The target is a transcription regulator from Phascolarctobacterium, possibly a single domain of it.

Target sequence: MASEKRAQKKEQIIYTAMKMLEQSSYNDVRIEDIAQKLDVVKSNIFYYFPSKGILYLNVLEKLHSDIIERFILEVNQTSIKNIVDFKKLIMKLTDIYIRDYITLIKLSIESTRIFSECKREHILQYNNVVNILDDRLQSIIIEKFNGFTRNEIFYIFEVQEHFLRGYYQDMIQNAEYAITDDGDITWERLSLYEFRVTRMLRFFLDGMIYEKNKNTLDK

Starting minibinder sequence: SELTDDEISEAKFMEYAEKYLQKKLDSGELTKEEVEARKKKGKELAKKFVKGEIPFDVLYKAVN

Structure prediction before any mutation:
Amino acid sequence: MASEKRAQKKEQIIYTAMKMLEQSSYNDVRIEDIAQKLDVVKSNIFYYFPSKGILYLNVLEKLHSDIIERFILEVNQTSIKNIVDFKKLIMKLTDIYIRDYITLIKLSIESTRIFSECKREHILQYNNVVNILDDRLQSIIIEKFNGFTRNEIFYIFEVQEHFLRGYYQDMIQNAEYAITDDGDITWERLSLYEFRVTRMLRFFLDGMIYEKNKNTLDK
Amino acid sequence: SELTDDEISEAKFMEYAEKYLQKKLDSGELTKEEVEARKKKGKELAKKFVKGEIPFDVLYKAVN
Repeated sequence: MASEKRAQKKEQIIYTAMKMLEQSSYNDVRIEDIAQKLDVVKSNIFYYFPSKGILYLNVLEKLHSDIIERFILEVNQTSIKNIVDFKKLIMKLTDIYIRDYITLIKLSIESTRIFSECKREHILQYNNVVNILDDRLQSIIIEKFNGFTRNEIFYIFEVQEHFLRGYYQDMIQNAEYAITDDGDITWERLSLYEFRVTRMLRFFLDGMIYEKNKNTLDK
Repeated sequence: SELTDDEISEAKFMEYAEKYLQKKLDSGELTKEEVEARKKKGKELAKKFVKGEIPFDVLYKAVN
């Protein structure tokens, strides 16, 4: 009973932080603001999460879990008959990431700062959870499509993440004028971001497909 | 048949632009006629932008 109530309080704090990060930058969401939103004192938050880094590590874990579950749902609902269908699926997953889960990228670019406030055991546990989630997605894809190896599927999602993070950093760099007075990223910057990420990912996928077909033709 | 990669990129840009223009219509900052004119011009220029024929600033200013 006490353990269940403590777990419920942790989830409430994580959810509140996550929702606030959807509306604000990492630097603008403070522990004081989270406490105020929950109508508790700051020390109540620190009882459950001894540092901002530990709290945000848990938010990262939740966001990663949420997007992997959404990706699995999408994969299960998609017919993948050939490599062109697989490319379309990856592009659709990328759209979902940008449109519905960009907060994960917003927070993940702060990972060096977040990890500096965590114990090694917290970081290792987080990495283990992420690896299990990623492995689940890869397994489900491989069951439906055998045109790429598991290692190639891993690289595709790794490259997707690199483009998402790199272009996000570029979008917010020198960007004191890119955010509206209410803290939203401007529509033009977000539209250019999506264009850059998706165009580069398409080029990468076309290159991988070319290499697969080139090896087949050389035989 | 199916949309090309450039047509997909154009459509995605127009989704953002139309959402922005709808907000301006709802707030009263733009009239319906102004929104439709900007949508038409934006679609024309988005085709050129995705092909690399114009810079993003030209496209953005036509909508904004």

All structures and effects on binding here are computational predictions, not measurements.

## Mutant 1

With histidine in place of both Tyr20 and Phe56, is the binder predicted to bind less well than the starting design?

Result: No, it is predicted to bind better. In helix 1, His20 rests against the target's Trp187 as tyrosine did, and adds a hydrogen bond to it. In helix 3, His56 keeps phenylalanine's contact with target Leu192 but leaves Glu188. The binder's Tyr60 also gains a hydrogen bond to target Ser191. The new polar contacts may explain the gain, though neither replacement can be credited alone. Both carry forward in the running best.

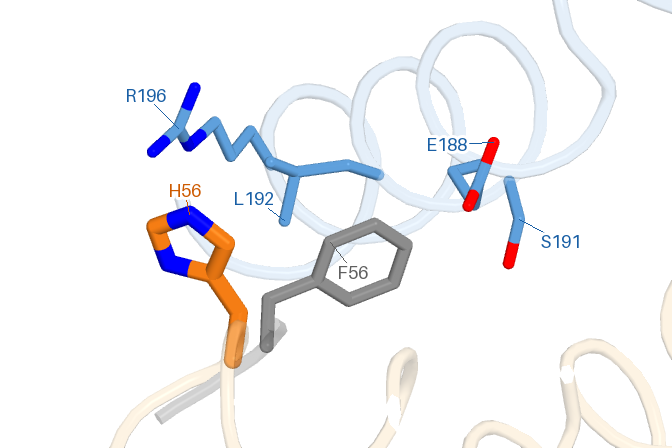
Histidine (orange) in place of Phe56 (gray), with target Glu188, Ser191, Leu192 and Arg196 (blue). Here and below, any dashes link polar atoms that lie close in one sampled model; the description keeps to bonds found in a majority of the models.

## Mutant 2

Tyrosine in place of Phe13, aspartate in place of Glu15 and valine in place of His56: good idea or bad idea for predicted binding?

Result: Bad idea; predicted binding drops sharply. In helix 1, Tyr13 keeps the contact with target Trp187 and adds Ser191, while Asp15 preserves the salt bridge to target Arg99. Val56 loses histidine's contact with target Leu192, and the binder's Tyr60 loses its hydrogen bond to that residue's backbone. A looser helix 3 could be responsible, but the three effects cannot be separated.

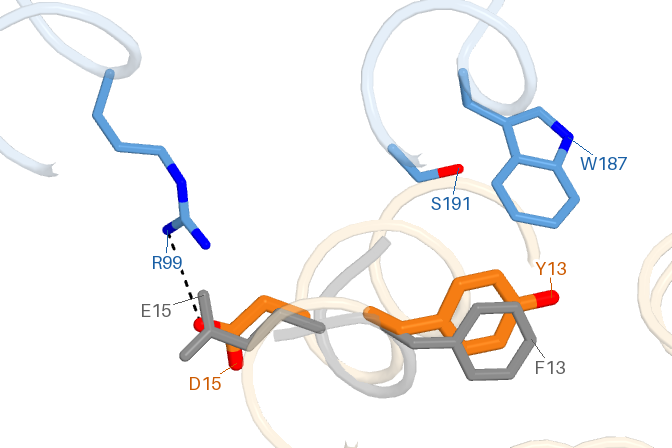
Tyrosine in place of Phe13 and aspartate in place of Glu15, with target Arg99, Trp187 and Ser191.

## Mutant 3

Is the mutant with glutamate in place of Ser9 and aspartate in place of Glu29 expected to be a stronger binder?

Result: No, it is predicted to be weaker. Glu9, in helix 1, keeps serine's contact with target Phe195 and adds salt bridges to Arg199 and Arg202. Loop position 29 makes no lasting contact either way. The binder's Tyr16, Val50 and Tyr60 lose contact with target Trp187, Phe195 and Leu192, respectively, which may outweigh the new charge pairs.

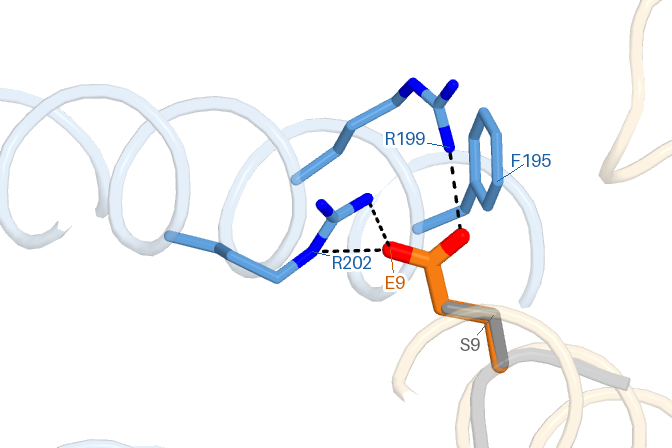
Glutamate in place of Ser9, with target Phe195, Arg199 and Arg202.

## Mutant 4

Can you tell me whether glutamate in place of Ser9, with leucine in place of Phe13, improves or worsens predicted binding?

Result: Neither; the prediction looks neutral. Glu9 again pairs with the target's Arg199 and Arg202. Where phenylalanine lay against target Trp187, Leu13 meets Ser191 and Phe195. The binder's Tyr16 gains a hydrogen bond to target Glu194, while Tyr60 loses its bond to Ser191. Gains and losses appear to cancel, and neither replacement is kept.

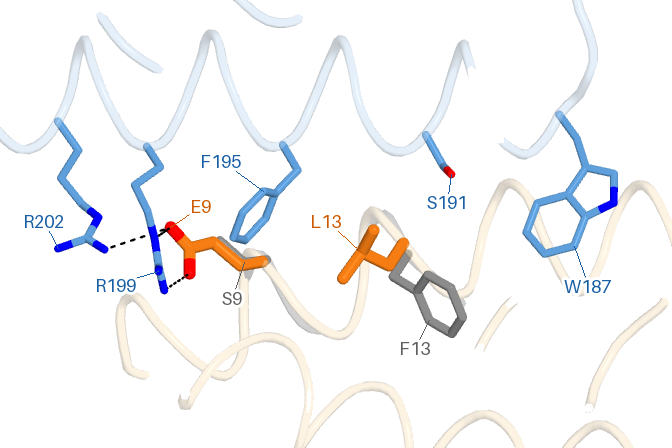
Glutamate in place of Ser9 and leucine in place of Phe13, with target Trp187, Ser191, Phe195, Arg199 and Arg202.

## Mutant 5

Could you tell me whether glutamate in place of Ser9, by itself, loses or gains predicted affinity relative to the running best?

Result: It loses a great deal of predicted affinity. Serine touched target Phe195, but this mutant cannot be placed reliably on the target, so contacts offer no explanation. Comparison with mutant 4 suggests that Leu13 helps the binder accommodate Glu9.

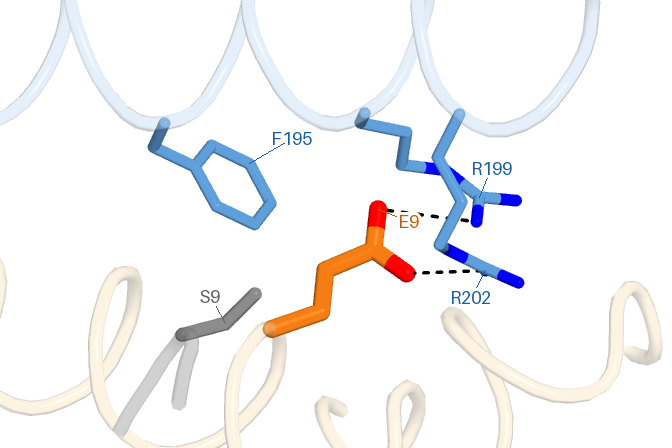
Glutamate in place of Ser9, with target Phe195, Arg199 and Arg202.

## Mutant 6

Would you let me know whether glutamine in place of Tyr16 is expected to improve or spoil binding?

Result: It is expected to spoil it badly. From helix 1, tyrosine spans the target's Trp187, Leu190, Ser191 and Glu194; glutamine reaches only Trp187. The binder's Tyr60 also loses two hydrogen bonds, and a new salt bridge from binder Asp6 to target Arg199 does not compensate. A flexible amide probably cannot cover this patch as tyrosine's broad, hydroxyl-tipped ring does.

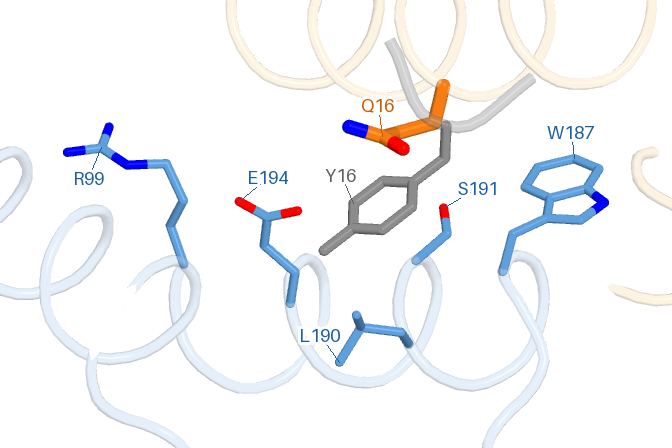
Glutamine in place of Tyr16, with target Arg99, Trp187, Leu190, Ser191 and Glu194.

## Mutant 7

With arginine in place of Lys12, tyrosine in place of Phe13 and leucine in place of Tyr16, is the mutant predicted to bind less well than the running best?

Result: Yes, far less well in the prediction. No dependable binding arrangement emerges. Previously, Lys12 in helix 1 paired with target Asp95, and Phe13 touched Trp187. Arginine retains the positive charge, whereas Leu16 gives up both ring and hydroxyl. Mutant 6 makes position 16 a likely suspect, without clearing the other replacements.

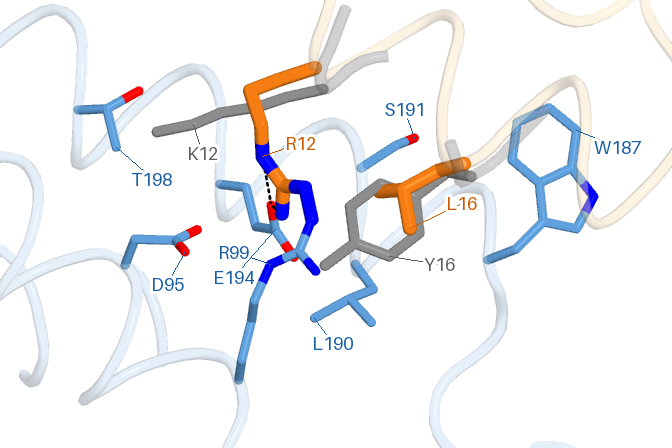
Leucine in place of Tyr16 and arginine in place of Lys12, with target Asp95, Arg99, Trp187, Leu190, Ser191 and Glu194.

## Mutant 8

Arginine in place of Lys12, threonine in place of Tyr16 and arginine in place of Tyr60: good idea or bad idea for predicted binding?

Result: Bad idea; predicted binding falls steeply. The binder's position on the target becomes uncertain. Tyr60, in helix 3, had lain against target Trp187, Glu188, Ser191 and Leu192, so two broadly contacting rings disappear together. Threonine is probably too short to stand in for Tyr16, although the blame cannot be divided.

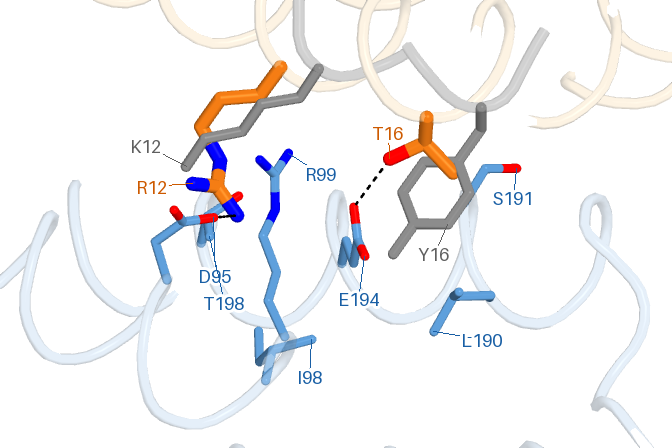
Threonine in place of Tyr16 and arginine in place of Lys12, with target Asp95, Arg99, Leu190, Ser191 and Glu194.

## Mutant 9

Is the mutant with aspartate in place of Glu2 and histidine in place of both Lys12 and Phe49 expected to be a stronger binder?

Result: No, weaker binding is predicted. Asp2, in the opening loop, preserves the salt bridge to target Lys88. His12 trades lysine's salt bridge with target Asp95 for a hydrogen bond, as suits a mostly uncharged side chain. In helix 2, His49 only grazes target Phe195, where phenylalanine made solid contact. Losing either the charge pair or the hydrophobic contact could account for the decline.

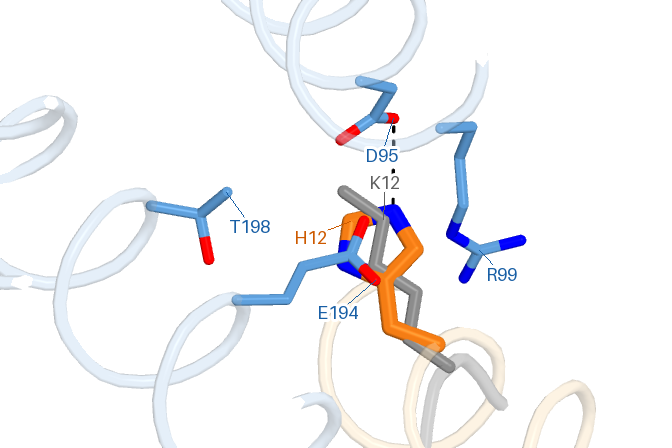
Histidine in place of Lys12, with target Asp95, Arg99, Glu194 and Thr198.

## Mutant 10

Can you tell me whether lysine in place of His20, with histidine in place of Tyr60, improves or worsens predicted binding?

Result: It worsens predicted binding greatly. Both original rings touched target Trp187, and His20 also hydrogen-bonded to it. The mutant has no trustworthy modelled placement, so its contacts are unknown. Flexible, charged lysine may be a poor partner for the tryptophan, but neither replacement is isolated.

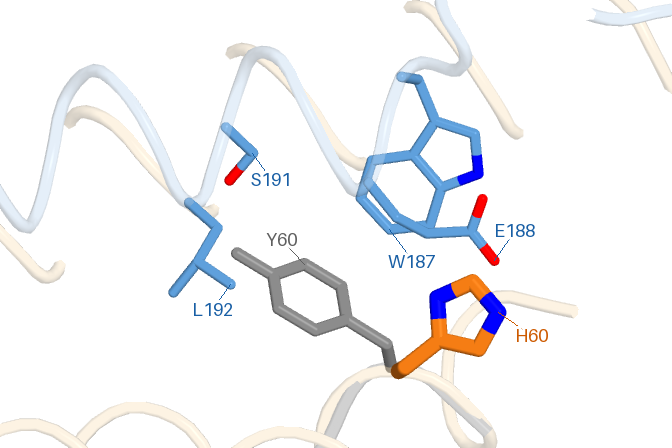
Histidine in place of Tyr60, overlaid on the running best's pose, with target Trp187, Glu188, Ser191 and Leu192.

## Mutant 11

Could you tell me whether alanine in place of Tyr60 loses or gains predicted affinity relative to the running best?

Result: Neither gain nor loss is predicted. Alanine still touches target Trp187 and Glu188 but gives up Ser191 and Leu192, including both hydrogen bonds. The binder's Phe13 picks up target Ser191, and Tyr16 bonds to Glu194, perhaps compensating. Tyr60 stays, yet it seems dispensable, so losing its contacts is unlikely by itself to explain the earlier declines.

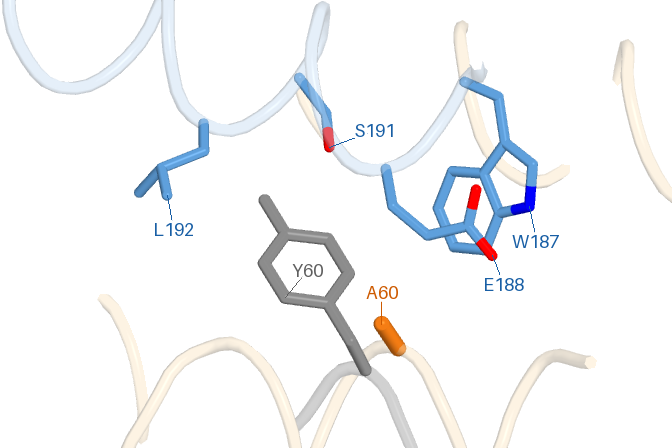
Alanine in place of Tyr60, with target Trp187, Glu188, Ser191 and Leu192.

## Mutant 12

Would you let me know whether glycine in place of Val63 is expected to improve or spoil binding?

Result: It is expected to spoil it severely. Valine, late in helix 3, sits against target Trp187; with glycine, no convincing complex emerges. Glycine removes the hydrophobic side chain and tends to loosen helices, and either effect could matter here.

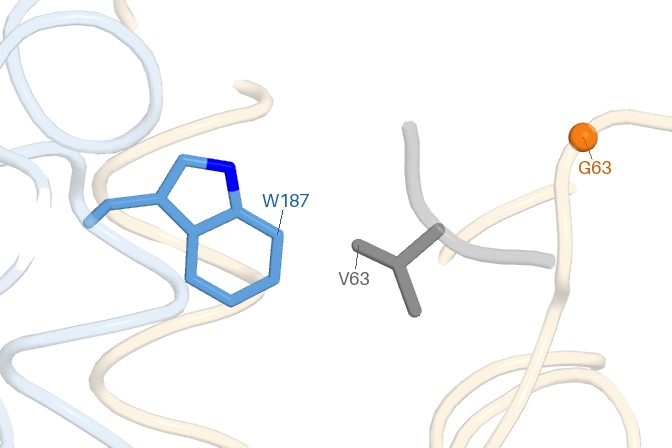
Glycine in place of Val63, overlaid on the running best's pose, with target Trp187.

## Mutant 13

With glutamate in place of Ser9 and glutamine in place of Glu34, is the mutant predicted to bind less well than the running best?

Result: Yes, predicted binding is much weaker. Ser9 touched target Phe195, while Glu34, in helix 2, had no lasting target contact. The mutant's placement is unreliable, as with Glu9 alone, so removing the charge at position 34 apparently offers no rescue.

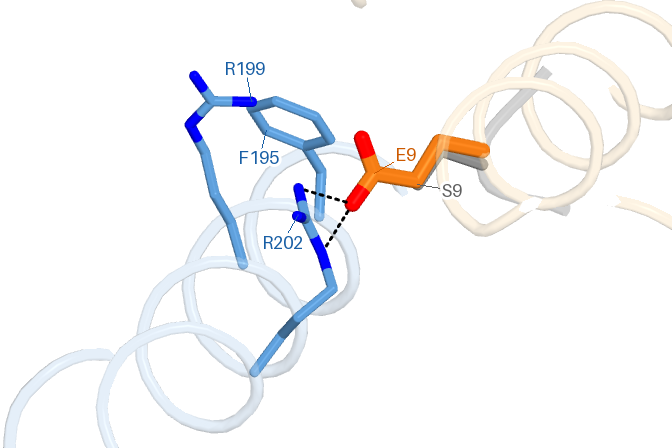
Glutamate in place of Ser9, with target Phe195, Arg199 and Arg202.

## Mutant 14

Isoleucine in place of Glu15, phenylalanine in place of Tyr16 and leucine in place of Phe49: good idea or bad idea for predicted binding?

Result: Bad idea; predicted affinity plunges. No binding arrangement can be trusted. Isoleucine cannot form Glu15's salt bridge to target Arg99, Phe16 lacks the hydroxyl that can bond to target Glu194, and Leu49 removes a ring that met target Phe195. Any of these might contribute, so this does not show that the hydroxyl is essential.

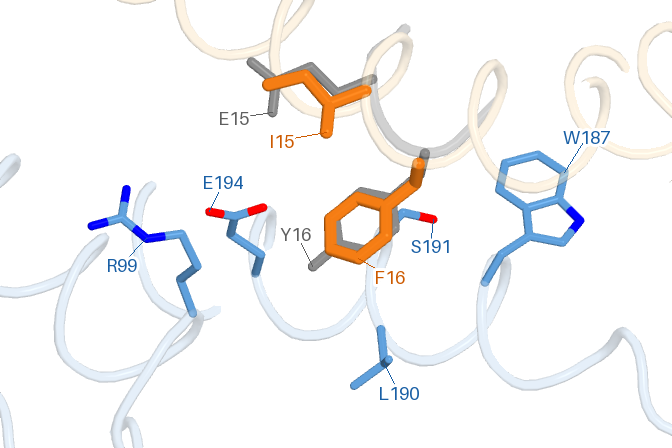
Phenylalanine in place of Tyr16 and isoleucine in place of Glu15, with target Arg99, Trp187, Leu190, Ser191 and Glu194.

## Mutant 15

Is the mutant with glutamate in place of Ser9, valine in place of Ile54 and phenylalanine in place of Leu59 expected to be a stronger binder?

Result: Yes, it is predicted to be stronger. Glu9 keeps serine's contact with target Phe195 and bridges to Arg199 and Arg202. Loop position 54 stays clear of the target. In helix 3, Phe59 reaches target Trp187, which leucine did not, while the binder's Phe13 shifts from Trp187 to Ser191 and Phe195. Leu13 made a similar shift in mutant 4, so this rearrangement may let Glu9's salt bridges pay off. All three replacements enter the running best, with no individual credit.

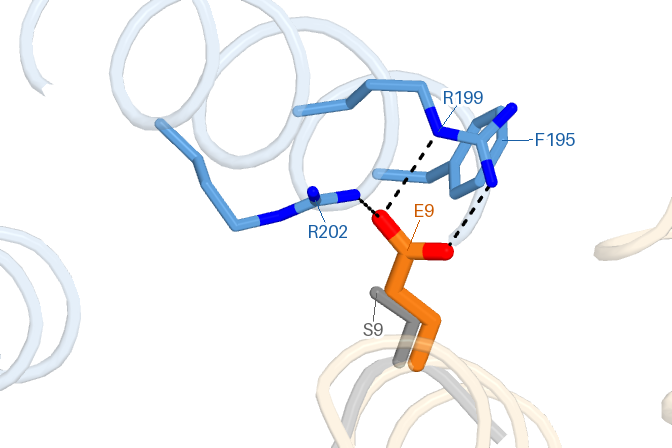
Glutamate in place of Ser9, with target Phe195, Arg199 and Arg202.

## Mutant 16

Can you tell me whether leucine in place of Phe13 improves or worsens predicted binding?

Result: It improves predicted binding. Phenylalanine touched target Ser191 and Phe195; leucine keeps only Phe195. The binder's Tyr60 regains contact with target Ser191 and Leu192, although Phe59 leaves Trp187. The smaller hydrophobic side chain may give its neighbors room to settle, consistent with the difference between mutants 4 and 5. Leu13 is kept.

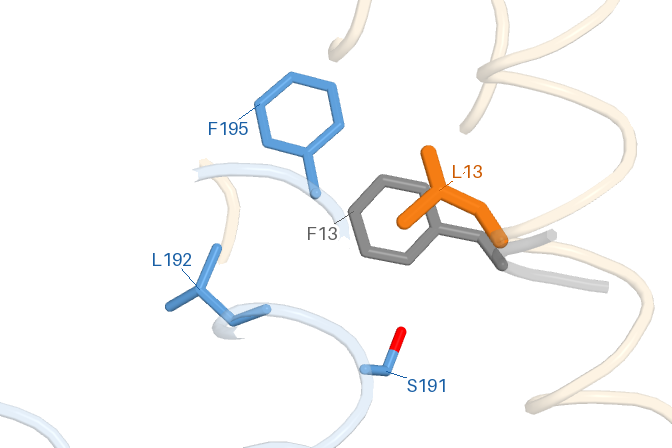
Leucine in place of Phe13, with target Ser191, Leu192 and Phe195.

## What the target wants

Mutant 16 is the overall best, carrying Glu9, Leu13, His20, Val54, His56 and Phe59. Its interface is modelled with confidence, and its predicted binding is far better than the starting design's.

Final sequence: SELTDDEIEEAKLMEYAEKHLQKKLDSGELTKEEVEARKKKGKELAKKFVKGEVPHDVFYKAVN

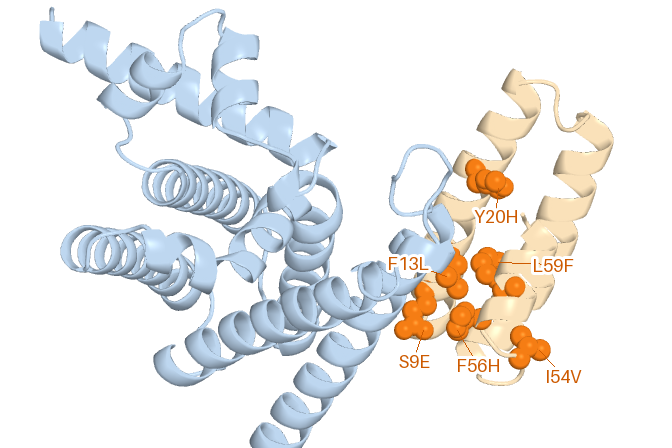
The final complex, with the target pale blue, the binder pale orange and side chains that differ from the start as orange spheres.

The predictions favor covering two aromatic residues on the target. Its Trp187 is surrounded by the binder's Tyr16, Ala17, His20, Tyr60 and Val63. Its Phe195 meets the binder's Glu9, Leu13 and Phe49. Tyrosine at 16 and valine at 63 have the clearest support, while leucine beats phenylalanine at 13 in the final setting. Histidine at 20 and 56 is favored as a pair, and position 60 tolerates alanine.

Around this patch, the favored design matches charges: binder Glu2 with target Lys88, Asp5 with Lys87 and Arg202, Lys12 with Asp95, and Glu15 with Arg99. Binder Glu9 adds bridges to target Arg199 and Arg202, but is favored only with suitable accompanying replacements.

The predictions argue against replacing the binder's Tyr16, putting glycine at 63 or adding Glu9 alone. Less directly, they discourage giving up its Phe49 or the charges at 12 and 15.